Designing a minibinder against ribosomal protein uS8

The target is uS8, a protein of the small ribosomal subunit, here from an animal source.

Target sequence: MVCVNVLADALKSINNAEKRGKCPVLIRPCSKLIVRFLTVMMKHGYIGEFEIIDDRRAGKIVANLTGRLNKCGVISPRFGVKWQNNLLPSHQFGFIVLTTSAGIMDHEEARRKHTGGKILGFFF

The starting design is a 66-residue minibinder with three helices: PPDLLAQLRTLERLVREAGQTERDVRRMARILREAIAEAQGDPRRQRRVAGSMRLMRLFARQELAQ

Predicted structure:
Amino acid sequence: MVCVNVLADALKSINNAEKRGKCPVLIRPCSKLIVRFLTVMMKHGYIGEFEIIDDRRAGKIVANLTGRLNKCGVISPRFGVKWQNNLLPSHQFGFIVLTTSAGIMDHEEARRKHTGGKILGFFF
Amino acid sequence: PPDLLAQLRTLERLVREAGQTERDVRRMARILREAIAEAQGDPRRQRRVAGSMRLMRLFARQELAQ
Repeated sequence: MVCVNVLADALKSINNAEKRGKCPVLIRPCSKLIVRFLTVMMKHGYIGEFEIIDDRRAGKIVANLTGRLNKCGVISPRFGVKWQNNLLPSHQFGFIVLTTSAGIMDHEEARRKHTGGKILGFFF
Repeated sequence: PPDLLAQLRTLERLVREAGQTERDVRRMARILREAIAEAQGDPRRQRRVAGSMRLMRLFARQELAQ
């Protein structure tokens, strides 16, 4: 049996909506993982604000798009990341999103906090 | 430019060697190939795609070194 990657499907919906110029995008189901990933994207201005709707099922997310996002996606499985001085691509390359013991964050935040983790996905 | 596609081919090989399934490699490659095509004629977008792939290759090499 093939497992369905809920985050990958959500990010695919965002990619498709951005390509077609549609706003807002509806994401179903809502999960903590998806919310955290979207929060990182929103903090950097790649998407607008989003609303979480509690509907007694798995929930929904309504996300506004700004048109700045080129692509986002999941990288699976999760490569380990160790802190290194020369791992700092400080420019406008976009972002790698990590799962760390301190939560989901982008690679620049993980560097600042001196934490390692595993790659979850990307956006740029 | 052809260099971006060569960089993608290298990334695909590294990720596959690092133990990714063929399905996951194809999913990643499809997204990146679309981004490369969309960046044609736009050096700033080309640098973004290249930088993202470079970062992913660095992480894949770290995994292989384990």

The site on the target includes the nonpolar residues Ile75, Phe79, Val81, Phe93, Ile96, Ile119, Phe122 and Phe124, along with polar and charged ones such as Arg68, Asn70, Lys71, Ser76 and Gln84. The binder meets it mainly through helices 2 and 3.

None of these binders has been made or assayed, so all structures and binding outcomes are computed predictions. Each round edits the working design, meaning the best binder so far, and is judged against it.

1. Val49Thr changes a helix 3 valine that rests against target Phe124. Predicted binding is weaker, and the edit is dropped. The variant has no reliable modelled placement, so its contacts cannot be read. Threonine is shaped like valine but swaps a methyl for a hydroxyl, which probably suits an aromatic neighbour less well.

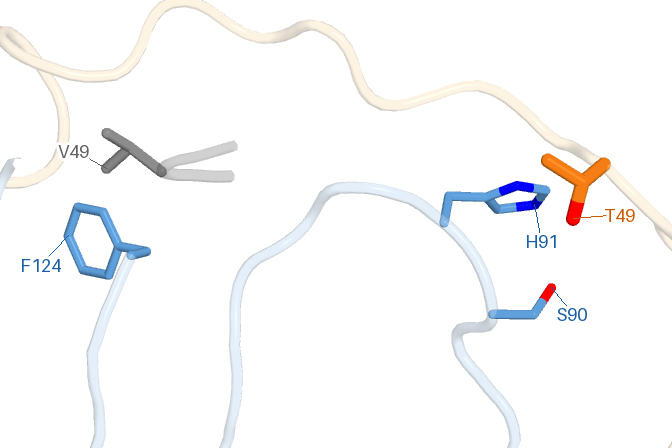
Val49Thr overlaid on the working design's pose near target Ser90, His91 and Phe124, with the old side chain gray, the new one orange and target residues blue. The close-ups each come from a single predicted structure, whose polar contacts are dashed; only those that persist from model to model count as bonds in the text.

2. Arg27Ala and Phe59Val come together. Arg27, in helix 2, only grazes target Asn5 and Ala8, while Phe59, in helix 3, lies among target Phe79, Val81, Leu87, Ile96 and Ile119. Predicted binding is about unchanged, and neither edit is kept. Val59 retains target Phe79, Val81 and Ile119. Elsewhere, binder Ala35 meets target Lys71 and binder Arg48 hydrogen-bonds to the backbone of target Arg68, perhaps offsetting the lost packing.

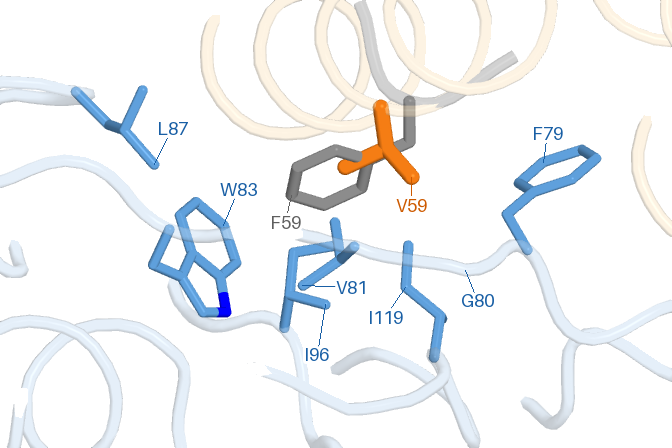
Phe59Val among target Phe79, Val81, Leu87, Ile96 and Ile119.

3. Ala35Met lengthens a helix 2 residue touching target Phe124, and Gln62Tyr replaces a helix 3 residue hydrogen-bonded to target Gln84. The pair ranks worse and is discarded. Its binding geometry is uncertain. Either larger side chain could crowd the interface, but their effects cannot be separated.

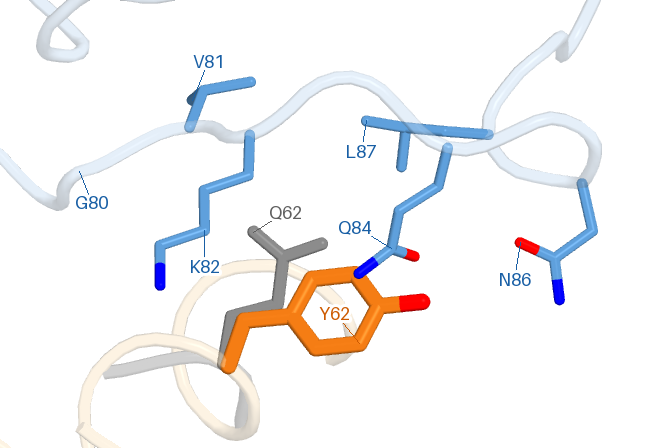
Gln62Tyr overlaid on the working design's pose beside target Val81, Lys82 and Gln84.

4. Val49Tyr puts an aromatic ring where the binder's valine meets target Phe124. The result is a predicted loss, so valine stays. No dependable arrangement of the complex emerges. Aromatic rings often pair well, but this position may lack room for a second one.

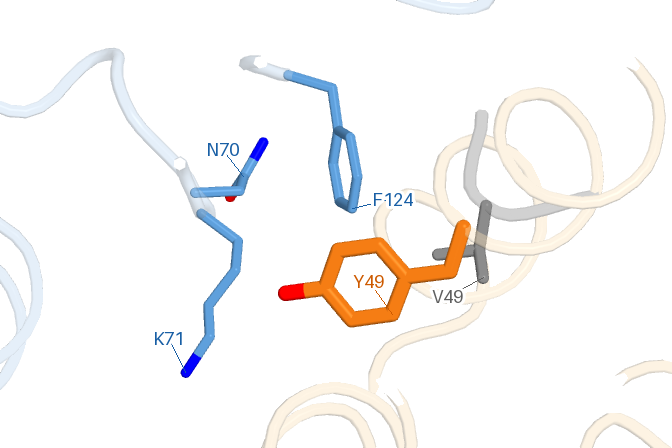
Val49Tyr with target Asn70, Lys71 and Phe124.

5. Gln20Ile alters a loop residue lying against target Pro77 and Phe79, while Gly51Pro alters a helix 3 residue that just brushes target Phe93. Together they are expected to reduce affinity and are not kept. The variant cannot be placed with confidence. Proline is a plausible cause, since it lacks the backbone amide hydrogen that a helix uses, though this round does not isolate it.

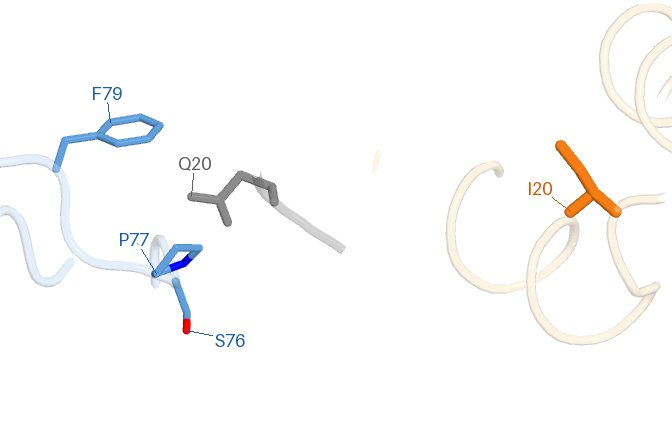
Gln20Ile superimposed on the working design's pose near target Ser76, Pro77 and Phe79.

6. Asp24Tyr and Ala35Ile both fall in helix 2, where Asp24 contacts target Ser76 and Ala35 contacts target Phe124. Predicted binding weakens, and the working design stands. The new contacts are unresolved. As in round 3, a bulkier residue 35 may fit poorly, but both times another edit accompanies it.

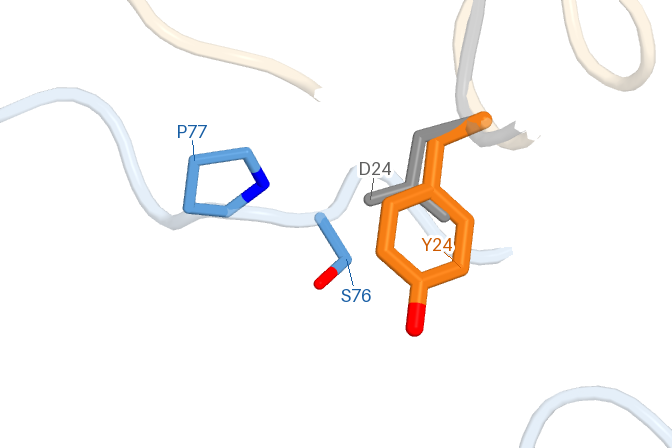
Asp24Tyr overlaid on the working design's pose beside target Ser76 and Pro77.

7. Gly51Pro now appears alone, at the glycine that lightly touches target Phe93. It ranks worse and is dropped, with no trustworthy model of the complex. Proline is therefore enough for a predicted loss, probably by distorting helix 3. The effect of Gln20Ile in round 5 remains unknown.

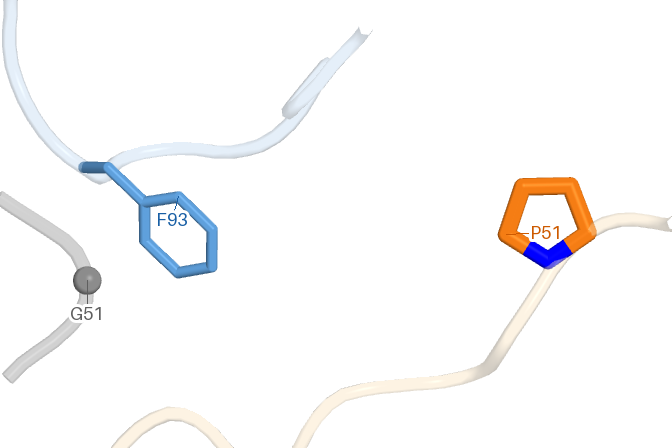
Gly51Pro superimposed on the working design's pose next to target Phe93.

8. Gln20Arg adds a charge to the binder loop beside target Pro77 and Phe79, and Leu55Val shortens a helix 3 residue contacting target Ile96 and His107. This brings a predicted loss, so both are set aside. How the variant sits is unclear. Valine has less reach and favors helices less than leucine, although the arginine could also be responsible.

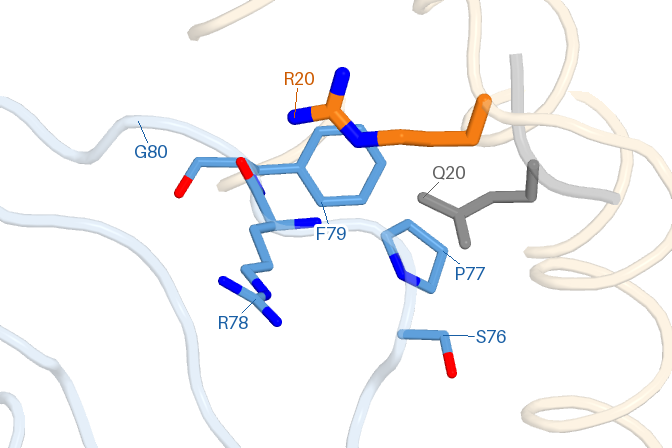
Gln20Arg with target Ser76, Pro77, Arg78 and Phe79.

9. Arg48Asn replaces a helix 3 arginine that leans on target Phe93 and lies near the like charge of target Arg68. The variant ranks about the same, and arginine stays. Asn48 contacts target Phe93 and Phe124, and binder Ala35 gains target Lys71. Relief of charge repulsion may be balanced by asparagine's poorer fit to a helix.

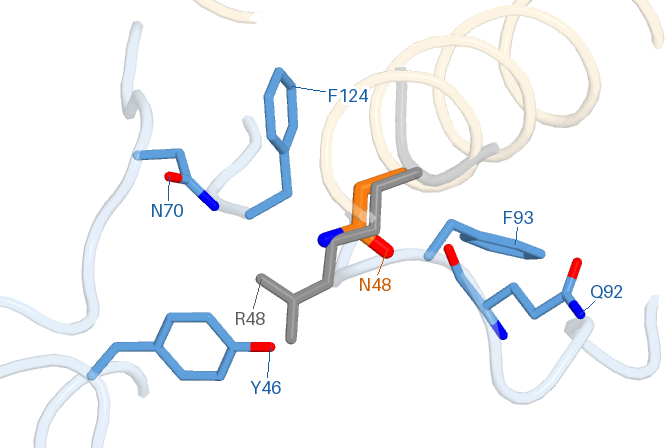
Arg48Asn near target Asn70, Phe93 and Phe124.

10. Arg45Tyr changes a helix 3 residue in marginal contact with target Asn70. Predicted binding is weaker, and the edit is rejected. The modelled placement is too uncertain to explain why. A flexible, charged side chain may suit this polar spot better than a rigid ring.

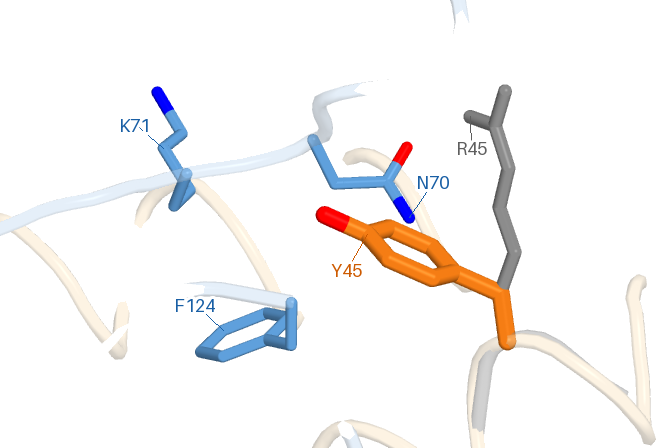
Arg45Tyr overlaid on the working design's pose near target Asn70, Lys71 and Phe124.

11. Ala18Ile enlarges a helix 1 residue that grazes target Phe79, while Phe59Val again removes the ring lying among target Phe79, Val81, Leu87, Ile96 and Ile119. The combination ranks worse and is dropped, leaving no reliable contacts to inspect. Since Phe59Val is tolerated in round 2, suspicion falls on Ile18 or the pairing, though that round also includes Arg27Ala.

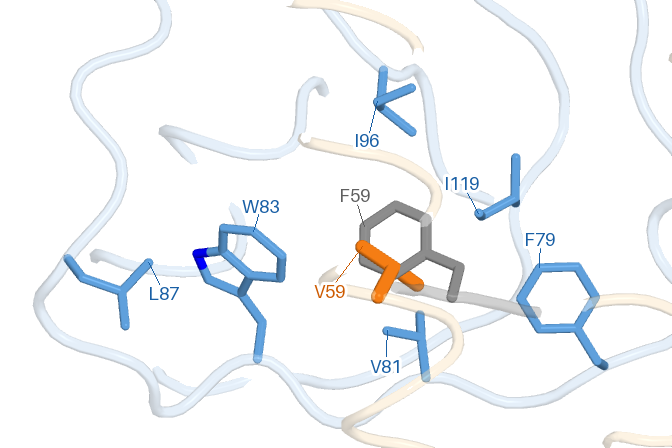
Phe59Val with target Phe79, Val81, Trp83, Leu87, Ile96 and Ile119.

12. Ala18Arg and Phe59Pro change the same two binder positions, one at the edge of target Phe79 and the other within the nonpolar cluster around it. They are expected to reduce affinity, and neither is retained. No clear binding mode is found. Proline removes the ring and may bend helix 3, while arginine could bring charge to a nonpolar surface.

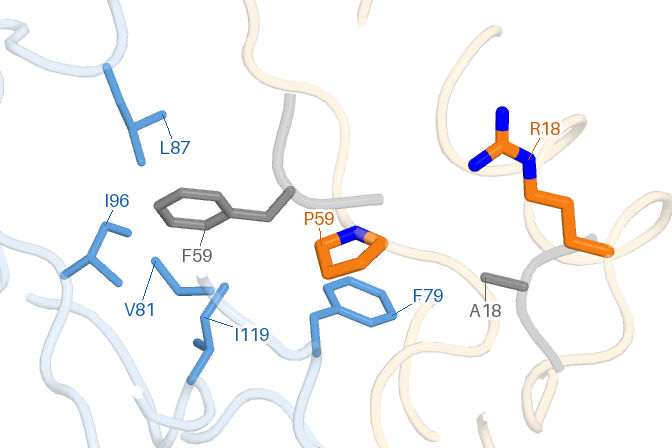
Phe59Pro and Ala18Arg overlaid on the working design's pose near target Phe79, Val81 and Ile96.

13. Leu55Pro and Ala60Leu both lie in helix 3. Leu55 rests on target Ile96 and His107, and Ala60 scarcely reaches target Phe79. A predicted loss follows, so the working design is unchanged. The variant's position on the target is doubtful. A mid-helix proline is a likely cause, as in round 7, but Leu60 may contribute.

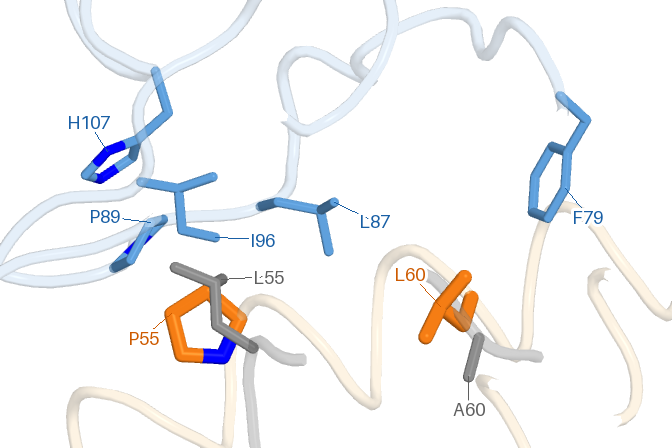
Leu55Pro and Ala60Leu with target Phe79, Ile96 and His107.

14. Ala18Val changes the helix 1 alanine that brushes target Phe79, and Ser52Ile replaces a helix 3 serine hydrogen-bonded to the backbone of target Phe93. Predicted binding is far stronger, and this variant becomes the working design. Val18 still makes only slight contact with target Phe79. Ile52 gives up the hydrogen bond but nestles against target Gly94, Phe95, Ile96, Phe122 and Phe124. Burying this nonpolar surface plausibly outweighs a bond that water could also supply. The contacts point to Ile52, although neither edit is tried alone.

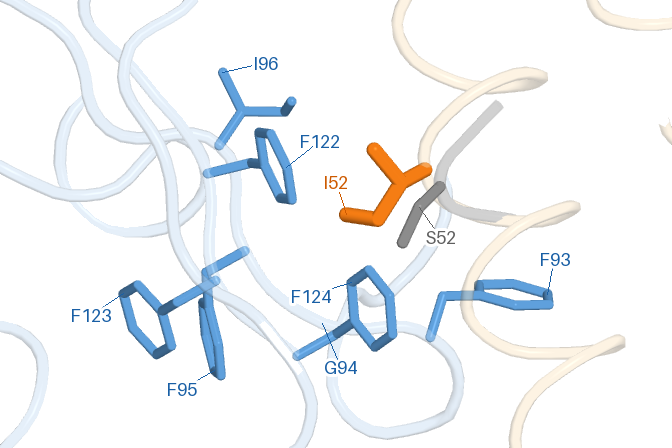
Ser52Ile among target Phe93, Gly94, Phe95, Ile96, Phe122 and Phe124.

15. Ile31Asn puts an amide in helix 2, where isoleucine now touches target Gly73 and Phe122. It ranks worse than the new working design and is dropped. Asn31 still meets target Phe122 and adds a hydrogen bond to the backbone of target Val74. That bond apparently does not repay the cost of taking a polar group out of water.

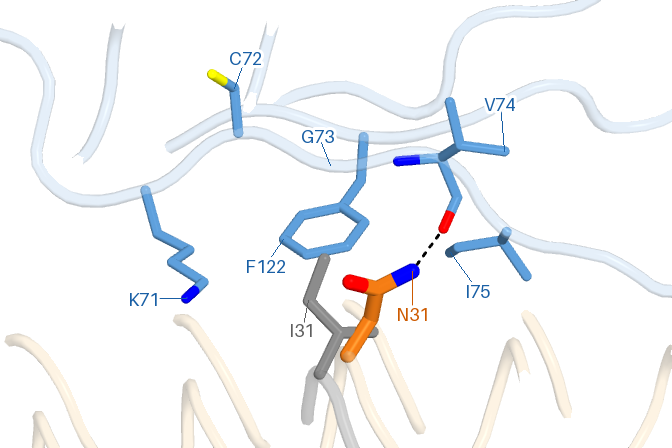
Ile31Asn beside target Gly73, Val74 and Phe122.

16. Arg48Thr shortens the helix 3 arginine, which now lies against target Phe93 and Phe124. Predicted binding is weaker, so arginine remains. Thr48 touches both of the same rings, and the contacts do not explain the loss. Removing the charge is an incomplete explanation too, since asparagine is tolerated here in the starting design.

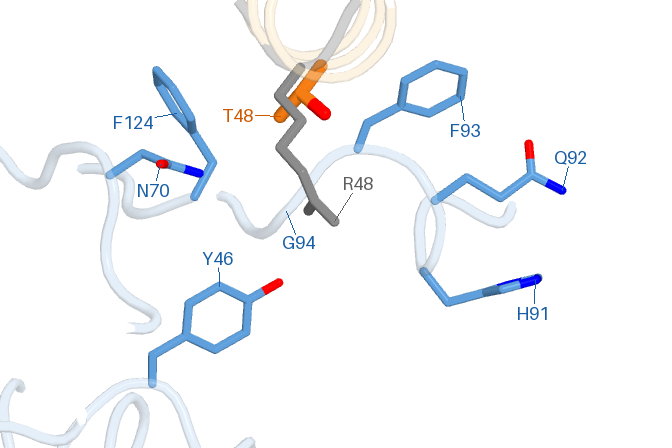
Arg48Thr near target Asn70, Phe93 and Phe124.

17. Leu55Glu places an acid where the helix 3 leucine contacts target Ile96 and His107. The predicted loss is large, and the edit is discarded. Glu55 hydrogen-bonds to the backbone of target Leu88 and lies against target Leu88, Phe93 and Ile96. Other contacts shift as well: binder Val15, Gln20 and Asp24 all leave target Pro77, while new contacts form with target Ser76, Arg78 and Phe79. Burying a charge among nonpolar side chains is the likely penalty.

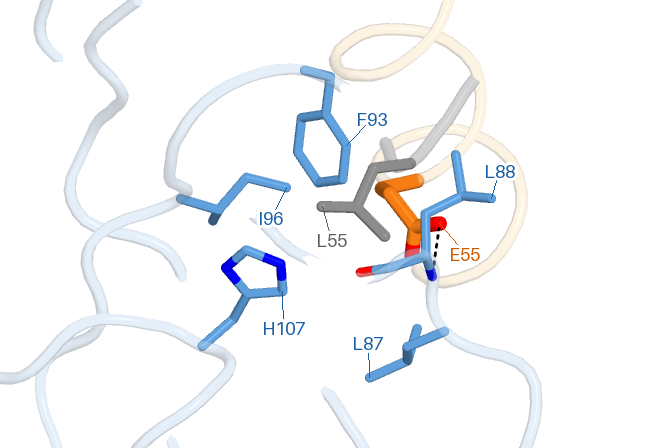
Leu55Glu among target Leu88, Phe93, Ile96 and His107.

18. Glu63Ala trims a glutamate near the end of helix 3 that now only skims target Gly80. The edit is expected to enhance affinity greatly, and it joins the working design. Ala63 and binder Val18 both settle against target Phe79. Binder Gln20 trades target Pro77 for Ile75 and a hydrogen bond to the backbone of Ser76, while binder Asp24 loses its packing against target Ser76. Removing the charged side chain probably lets the binder close more snugly around the target's Phe79 ring.

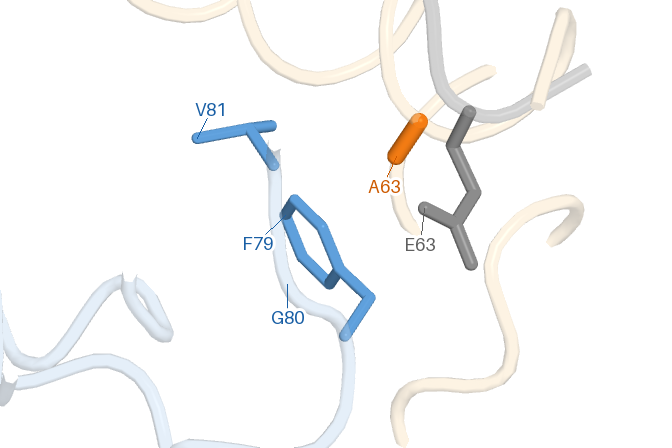
Glu63Ala with target Phe79, Gly80 and Val81.

19. Val49Ile adds one carbon to the helix 3 valine resting on target Phe124. The variant ranks worse, and valine is kept. Although larger, Ile49 only grazes that ring. Binder Arg48 also loses its packing against target Phe124 and its hydrogen bonds to the backbones of target Arg68 and Phe124. The extra bulk seems to disturb a close local fit.

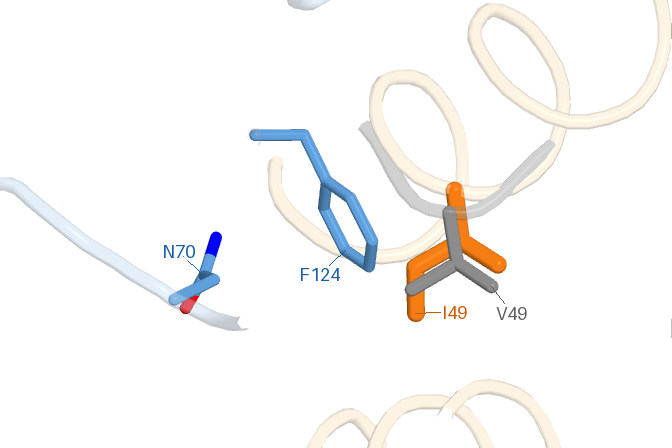
Val49Ile beside target Asn70 and Phe124.

The best design overall carries Ala18Val, Ser52Ile and Glu63Ala. Its predicted binding is far stronger than that of the starting design, and its interface is modelled with confidence.

Final sequence: PPDLLAQLRTLERLVREVGQTERDVRRMARILREAIAEAQGDPRRQRRVAGIMRLMRLFARQALAQ

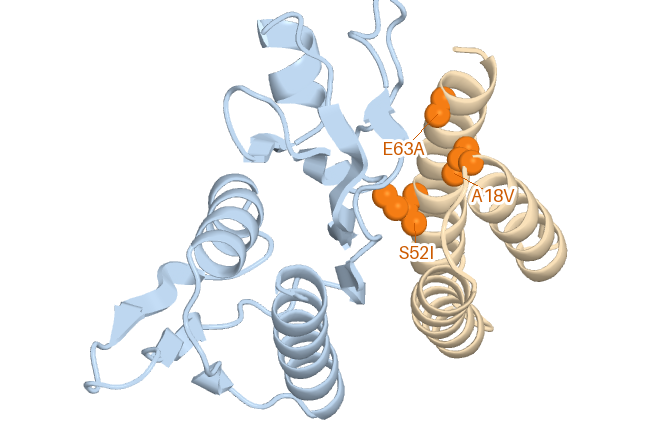
The whole final complex, with the target pale blue, the binder pale orange and the side chains changed by Ala18Val, Ser52Ile and Glu63Ala as orange spheres.

Against this target, the predictions favor a closely fitted nonpolar face on binder helix 3. They favor isoleucine at 52, introduced together with Val18, against target Gly94, Phe122 and Phe124, and leucine at 55 against target Leu88, Ile96 and His107. At binder position 49, valine outranks threonine, tyrosine and isoleucine, suggesting that both size and polarity matter beside target Phe124. Around target Phe79, the favored design has small nonpolar residues, Ala63 and Val18. Binder Phe59 covers a broad patch including target Val81, Ile96 and Ile119, although valine is tolerated there in one pairing. On helix 2, isoleucine at 31 is preferred to asparagine against target Phe122.

Polar contacts surround this core in the final model. Binder Glu34 and Glu38 form salt bridges with target Lys71, and binder Asp24 forms one with target Arg78. Binder Arg45 and Gln62 hydrogen-bond to target Asn70 and Gln84 respectively, and binder Gln20 and Arg48 bond to the target's backbone. Most of these are never edited alone, so their individual worth is uncertain, but arginine is favored over tyrosine at 45 and over threonine at 48.

The predictions disfavor proline in helix 3, extra bulk at binder position 49, and glutamate at 55 or 63. They also disfavor trading nonpolar packing at 31 or 55 for a polar side chain, even one that gains a hydrogen bond.